# Designing a minibinder against Hcp

The target is the type VI secretion system tube protein Hcp from Campylobacterales.

Target sequence: MSTTYMSIKGSTQGLITEGAFTPESVGNRYQNGHEDEMLIESYSYGSSIPTDENGFISGIRKHHSLNILKVTDRSSPLLFEALNKGETLNEIELRLYRTSYEGKPEHYFTIELSDAVITNLSTNNALESIDFRYRKIELRHEISSTSSSDDLRMGMNKS

Starting binder: SKLKYDFEDGLVTVKGNFNGYDHLFIFHHPKAESADVEYDDDSLTVYFYDKDKNQLASITFKLN

Structure prediction before any mutation:
């Protein structure tokens, strides 16, 4: 069983996910230890590299928005405000947990976005879908100590 | 010139060259027991299902 949590720091509102996973916020869904993070039901992201007819890279890599699905919580109105105002979200972290071989929750993977903005927010039956565009994405395997990052602004300057 | 996908442990990975791009997409739904992937020139959609084939989620990315 894996579990994903997300924290968001906004340039205007500060820690948007403060208190998002507490009994007051999510009721009986609450579990101890992640009070300032959102519980994430699903996430997705991707990249595409343009290629020529011979299969060689012919342009700049495109990073697709990160999408998440989450239930309504304390952060939901603050995320709506961030969308409406175009607030820059300085740091977003997805923290992926798995069951360790000793049976305990283990933070094994991190997806970090820098300087993100919300580009879409929709709700169906209290399940919210949110899209984030970002300047930089970093992937880290916390147990194996491997990582990768791509900074769209720096990538263009160093191409 | 086709997208291929794999599903394992709630994770869908889609890879391939299609319409002038080399794509990589990751979709994760930890409660999913199966998934389907549909795509055309404009978009790619992943559907996640539970063990009774009830749809848990669908996520769409634009391809162009």
């Amino acid at each position: 069983m894996s579990t994903t949590y997300m924290s968001i720091k906004g340039s205007t509102q500060g820690l948007i996910t403060e208190g998002a996973f507490t009994p007051e916020s999510v009721g009986n869904r609450y579990q101890n230890g992640h009070e300032d993070e959102m519980l994430i039901e699903s996430y997705s992201y991707g990249s595409s590299i343009p290629t020529d007819e011979n299969g060689f890279i012919s342009g700049i890599r495109k990073h697709h928005s990160l999408n998440i699905l989450k239930v309504t919580d304390r952060s939901s109105p603050l995320l709506f405000e961030a969308l409406n105002k175009g607030e820059t979200l300085n740091e977003i972290e997805l923290r992926l947990y798995r069951t360790s071989y000793e049976g305990k929750p283990e933070h094994y993977f991190t997806i970090e976005l820098s300087d993100a903005v919300i580009t879409n927010l929709s709700t169906n039956n209290a399940l919210e879908s949110i899209d984030f565009r970002y300047r930089k994405i970093e992937l880290r395997h916390e147990i194996s100590s491997t990582s990768s990052s791509d900074d769209l602004r720096m990538g263009m300057n160093k191409s | 010139s086709k997208l291929k996908y794999d599903f394992e442990d709630g994770l869908v990975t889609v890879k391939g060259n299609f319409n002038g791009y080399d794509h990589l997409f990751i979709f994760h739904h930890p409660k999913a027991e199966s998934a389907d992937v549909e795509y055309d020139d404009d978009s790619l959609t992943v559907y996640f299902y539970d063990k009774d084939k009830n749809q848990l989620a669908s996520i769409t990315f634009k391809l162009n």

All structures and binding outcomes here are computed predictions, not measurements.

## 1. S1->G/F61->R

Binder S1 has no stable target contact, while binder F61, on strand 6, rests against target S44, Y45 and H64. The variant scores far above the starting design and becomes the incumbent, the design that further edits build on.

G1 makes no stable contact either. R61 hydrogen-bonds to the side chains and backbones of target S44 and S65, and binder I59 now touches target L69. Arginine's hydrogen-bond donors plausibly suit this serine patch better than phenylalanine does, though neither edit is tested alone.

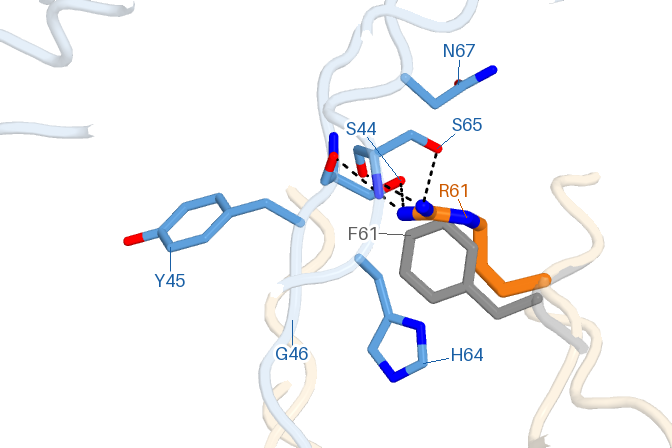
F61->R near target S44, H64 and S65, with the old side chain gray, the new one orange and target residues blue. These views use one predicted model apiece and draw its polar contacts as dashes; only those that persist from model to model count as bonds in the text.

## 2. Y21->D/L24->F

On binder strand 3, Y21 lies against target S48, I49 and P50, and L24 pairs its backbone with target S47. This variant ranks far lower than the incumbent.

It has no reliable predicted binding mode. Trading an aromatic surface for a charge may cost packing, or the bulkier F24 may fit poorly.

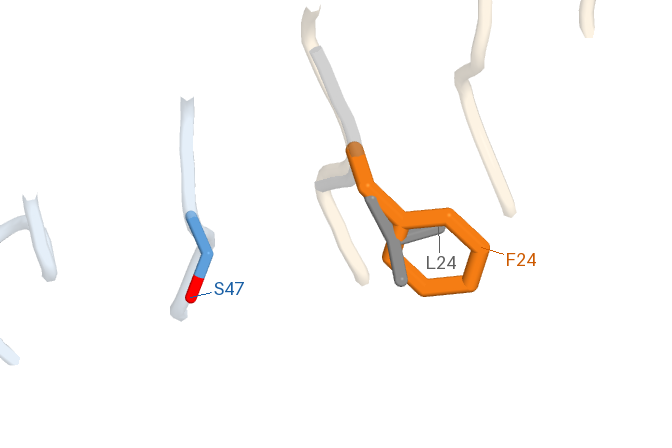
L24->F beside target S47, with the variant overlaid on the incumbent's pose.

## 3. F27->Y/H28->M

Further along strand 3, F27 touches target S44. H28 leans on target Y43 and makes backbone hydrogen bonds to it and to target S42. The pair scores below the incumbent.

The packing and the pairing with target Y43 survive, but the bond to target S42 goes, as does one from binder R61 to target S65. Those losses may contribute to the drop.

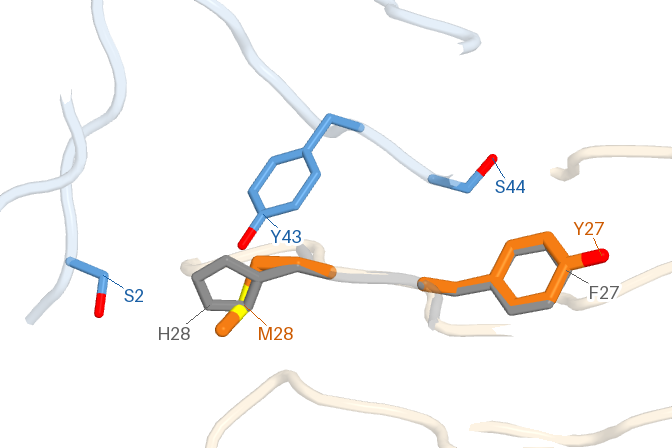
F27->Y/H28->M with target S2, Y43 and S44.

## 4. N17->I/I59->K

N17, on binder strand 2, hydrogen-bonds to target T51, and I59, on strand 6, touches target L69. The result falls far below the incumbent.

The binder cannot be placed with confidence. Isoleucine lacks asparagine's hydrogen-bonding group, and lysine would bring a charge next to a leucine, so either edit could be responsible.

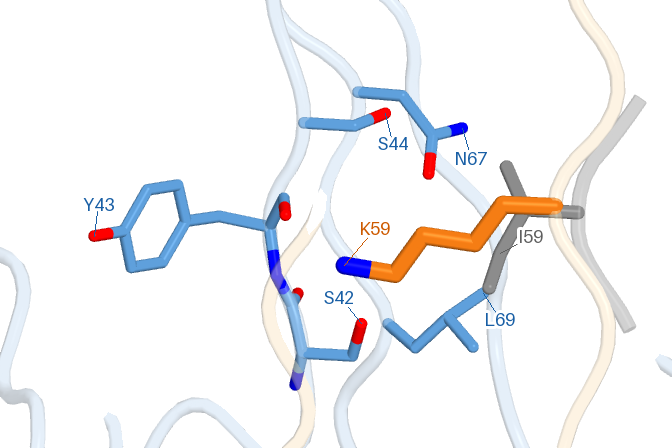
I59->K near target S44, N67 and L69, superimposed on the incumbent's pose.

## 5. Y21->I/H28->S

Binder Y21 covers target S48, I49 and P50, while H28 engages target S42 and Y43. The variant ranks lower than the incumbent.

Binder S28 keeps the histidine's contacts, but I21 reaches only target S48. Losing the ring against target P50 is a plausible cost, since aromatics stack well on proline, although the serine may matter too.

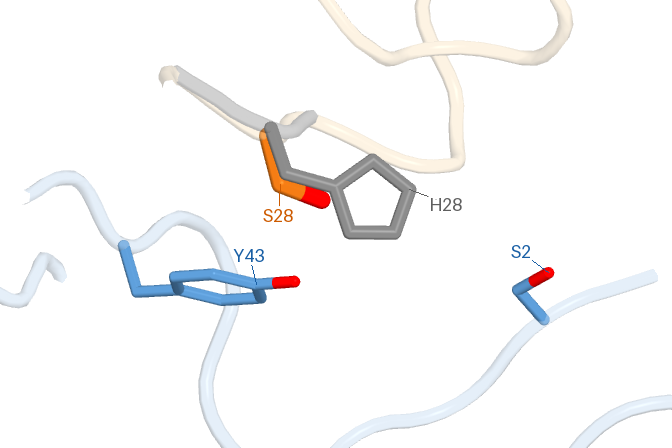
H28->S with target S2 and Y43.

## 6. H23->W

H23, on binder strand 3, hydrogen-bonds to target S48. This single edit scores above the incumbent and is carried forward.

W23 gives up that bond and lies against target S48 and H64, while binder D22 gains contact with target T51. The broad indole probably buries enough surface to outweigh the lost polar interaction.

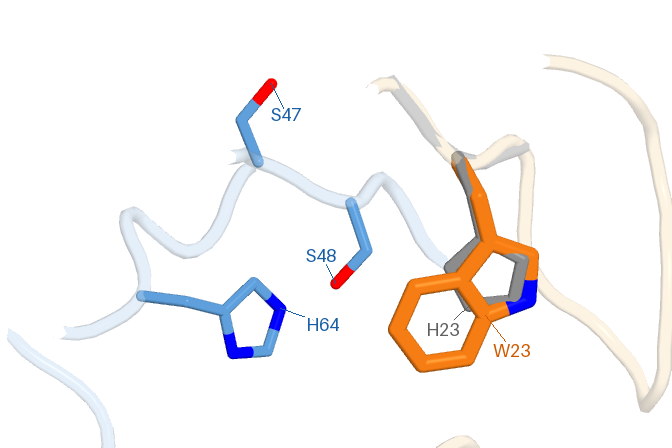
H23->W with target S47, S48 and H64.

## 7. W23->N/L24->S/H29->N

On strand 3, W23 contacts target S48 and H64, L24 pairs with target S47, and H29 touches target S42. Together the edits rank lower than the incumbent.

N23 and N29 hydrogen-bond to target S48 and S42 respectively, S24 keeps the pairing, and binder I26 and I59 gain contacts with target S44. The added polar bonds apparently fail to repay the loss of larger side chains.

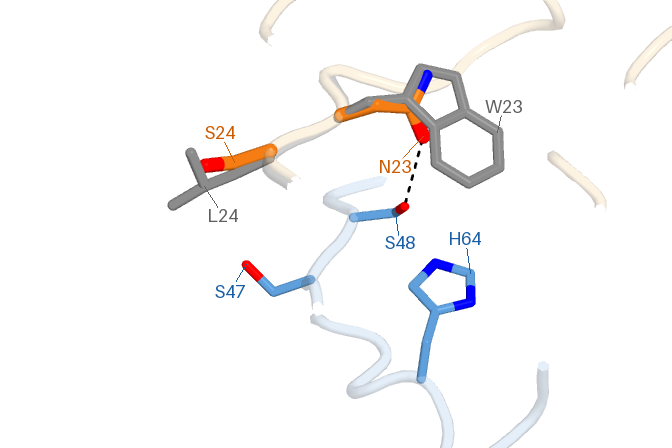
W23->N/L24->S with target S47, S48 and H64.

## 8. I26->T

In the middle of strand 3, I26 meets target Y45 through both backbone pairing and packing. The variant scores far below the incumbent.

T26 retains both interactions, although binder I59 loses touch with target L69. Threonine is also beta-branched, but smaller and more polar, which suggests that a nonpolar side chain is preferred beside the tyrosine ring.

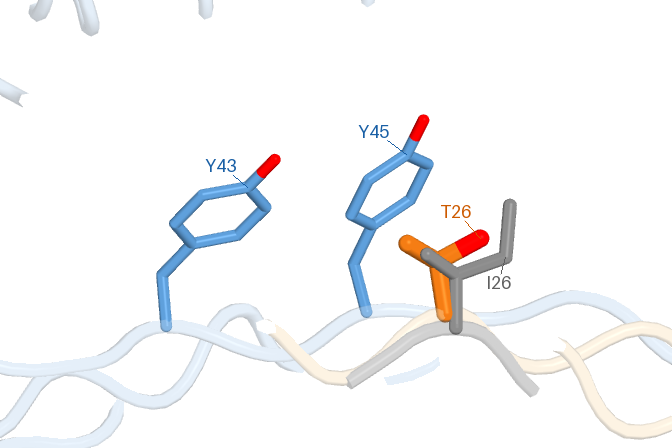
I26->T with target Y43 and Y45.

## 9. I26->V/R61->V

Binder I26 sits against target Y45, and R61 bonds to target S44 and S65. With two valines, the design ranks far lower than the incumbent.

No dependable complex is predicted. Valine cannot reproduce arginine's reach or hydrogen bonds, and it trims the packing surface at position 26. The two costs cannot be separated.

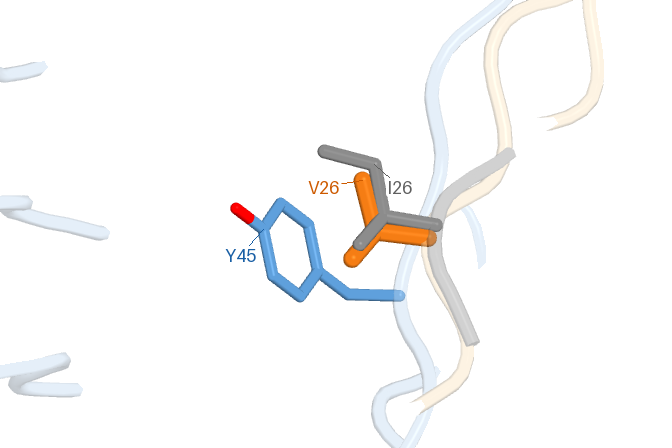
I26->V beside target Y45.

## 10. N17->H/Y21->H

Binder N17 bonds to target T51, and Y21 spans target S48, I49 and P50. The variant lands far below the incumbent.

Both histidines keep their predecessors' contacts, so the contacts do not explain the drop. Touching the same residues does not make side chains interchangeable.

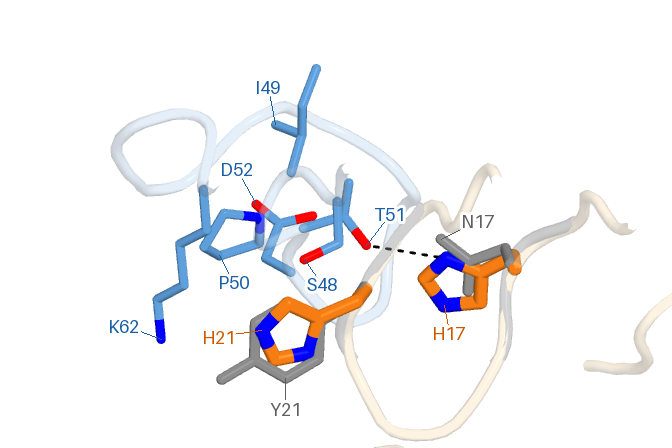
N17->H/Y21->H with target S48, I49, P50 and T51.

## 11. I26->T/H28->M

Binder I26 pairs with and rests on target Y45. H28 does the same with target Y43, with further hydrogen bonds to target Y43 and S42. This combination scores below the incumbent.

The backbone bonds and local packing persist, but M28 lacks the extra bond to target Y43, and binder I59 leaves target L69. The threonine could account for the decline, since it ranks lower by itself in variant 8.

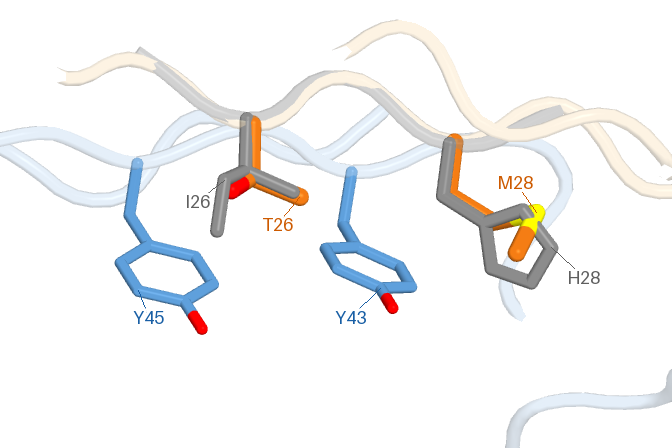
I26->T/H28->M with target Y43 and Y45.

## 12. L11->I/D22->L

L11, on binder strand 2, has no lasting target contact. D22, on strand 3, pairs with target I49 and touches target T51. The variant ranks higher and takes over as the incumbent.

I11 also lacks a stable contact, and L22 keeps only the pairing. Binder N17 gains packing against target T51 and a bond to the backbone of target G55. Leucine may suit both the strand and the nonpolar target I49 better than aspartate, though I11 could help the fold.

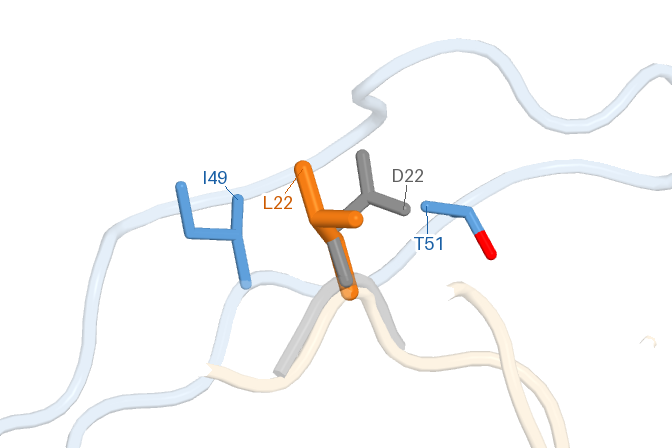
D22->L with target I49 and T51.

## 13. F27->L/K31->Q/S58->A

Binder F27 rests on target S44, loop residue K31 sits near the like-charged target R29, and S58 on strand 6 grazes target L69. The trio scores far below the incumbent.

Its placement on the target is uncertain. Any relief of charge repulsion seems to be outweighed, perhaps by loss of the aromatic ring, but no edit is isolated.

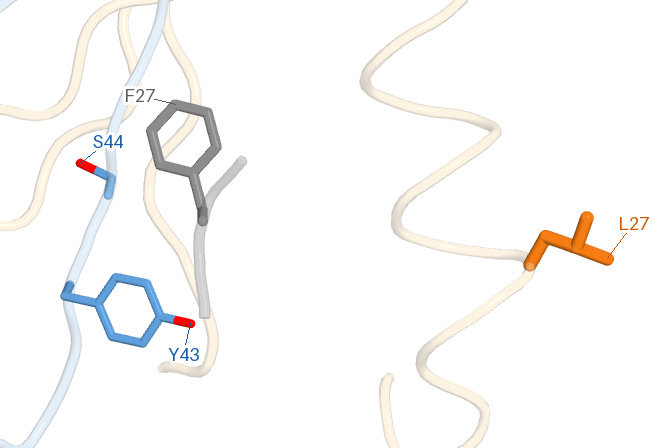
F27->L near target Y43 and S44, overlaid on the incumbent's pose.

## 14. G20->S/P30->Y/R61->H

In the loops flanking strand 3, G20 makes backbone hydrogen bonds to target T51 and P30 touches target S2. R61 bonds to target S44 and S65. The variant ranks far lower than the incumbent.

The prediction settles on no trustworthy arrangement. Histidine is probably too short to replace arginine here, and either loop edit could disturb the strand's ends.

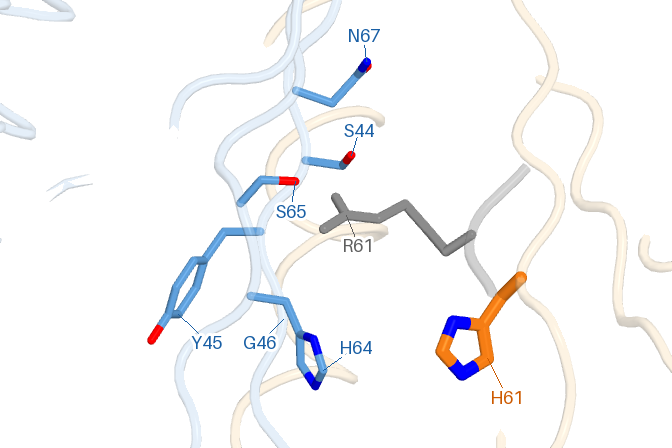
R61->H near target S44, H64 and S65, superimposed on the incumbent's pose.

## 15. I26->T

In the present incumbent, binder I26's only stable contact is its backbone pairing with target Y45. The variant scores below the incumbent.

T26 keeps the pairing and even adds packing against target Y45, so lost contacts are not the explanation. The penalty is milder than in variant 8, but again suggests a preference for isoleucine's larger, nonpolar side chain.

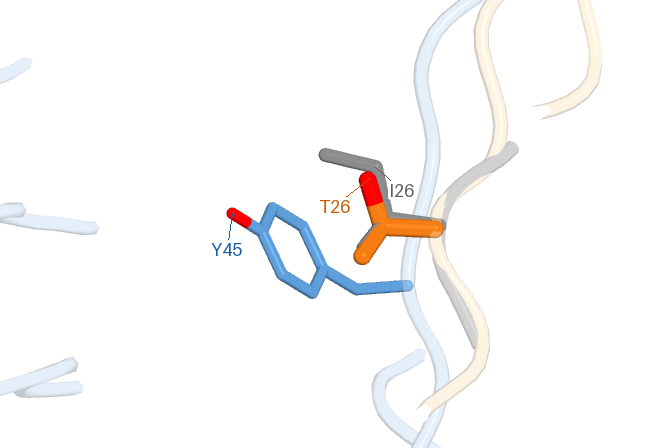
I26->T beside target Y45.

## 16. G16->L/L24->V/P30->M

G16, on binder strand 2, has no stable target contact, L24 pairs with target S47, and P30 touches target S2. This variant scores above the incumbent, and all three edits are kept.

L16 makes no stable contact and V24 preserves the pairing. M30 lies against target L39 and E41 and pairs its backbone with the latter. Binder D9 and H28 gain bonds to target S2, while N17 loses its contacts. Replacing proline frees a backbone NH, which may let the pairing extend, though the other edits could also stabilize the binder's sheet.

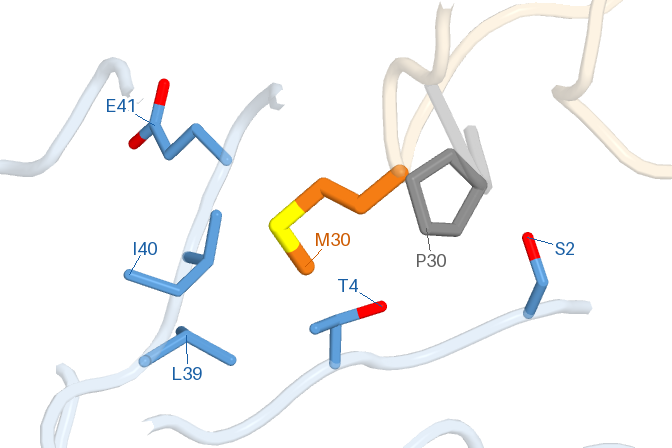
P30->M with target S2, L39, I40 and E41.

## 17. L22->G/H28->Y/A57->G

Binder L22 pairs with target I49, H28 engages target S2, S42 and Y43, and A57 on strand 6 has no lasting contact. The result ranks far lower than the incumbent.

Y28 spreads onto target T4 and E41, and G57 still makes no stable contact. G22 only brushes the target strand, and binder G20 loses its bonds to target T51. Flexible glycines may loosen the sheet, outweighing the tyrosine's added contacts.

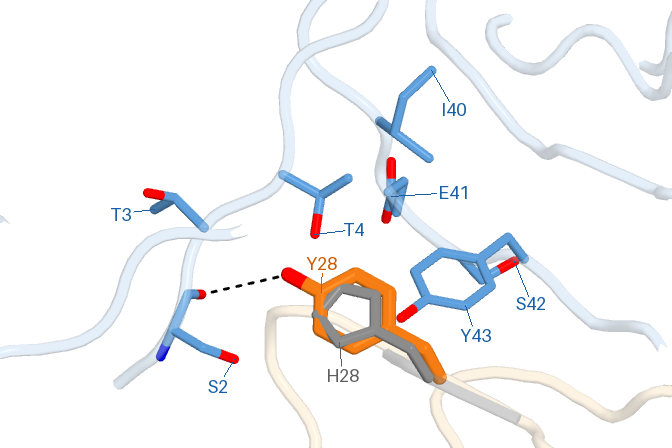
H28->Y with target S2, T4, E41, S42 and Y43.

## 18. H28->M/R61->Q

Binder H28 bonds to target S2, S42 and Y43, and R61 to target S44 and S65. The pair scores below the incumbent.

M28 keeps the backbone bonds but loses target S2, and Q61 merely skims target H64. The missing hydrogen bonds probably cost more than binder F25 gains by settling against target Y45 and H64.

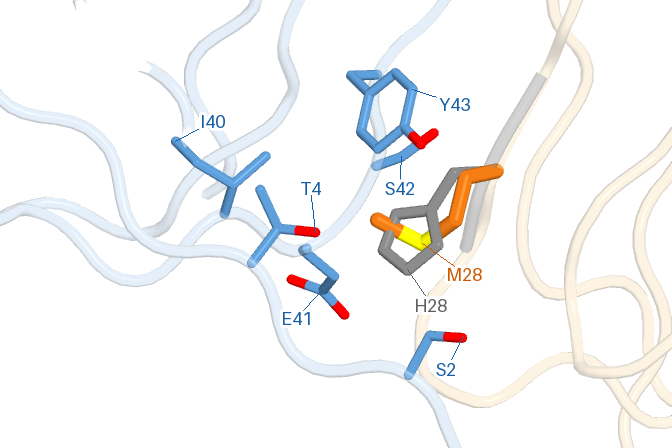
H28->M with target S2, S42 and Y43.

## The resulting design and what Hcp favors

The best design is variant 16, which ranks far higher than the start and has a confidently predicted interface. It carries S1->G/F61->R, H23->W, L11->I/D22->L and G16->L/L24->V/P30->M.

Final binder: GKLKYDFEDGIVTVKLNFNGYLWVFIFHHMKAESADVEYDDDSLTVYFYDKDKNQLASITRKLN

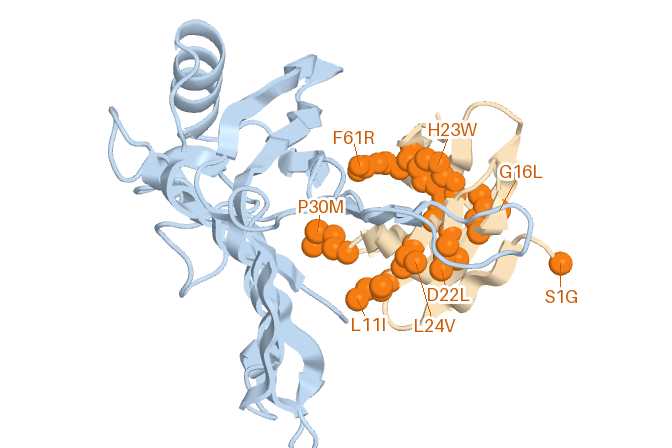
The final complex, with the target pale blue, the binder pale orange and side chains that differ from the start as orange spheres.

The predictions favor a binder that extends the target's beta sheet. Binder G20, L22, V24, I26, H28 and M30 pair their backbones with target T51, I49, S47, Y45, Y43 and E41 respectively. Nonpolar side chains appear to suit binder positions 22, 24, 26 and 30, with the clearest evidence for isoleucine over threonine at 26. Histidine at 28 offers both packing and hydrogen bonding, although it is never edited alone.

Between those positions, the predictions favor aromatics: Y21 over target P50, F25 on target G46, F27 on target S44 and, supported by a single edit, W23 on target S48. From strand 6, they favor a long hydrogen-bond donor, R61, reaching target S44 and S65.

For predicted binding, avoid small polar residues in place of the packing side chains, glycine within the pairing strand, and shorter replacements for binder R61. Most of these warnings come from combined edits, so they are firmer as patterns than as rules for any one residue.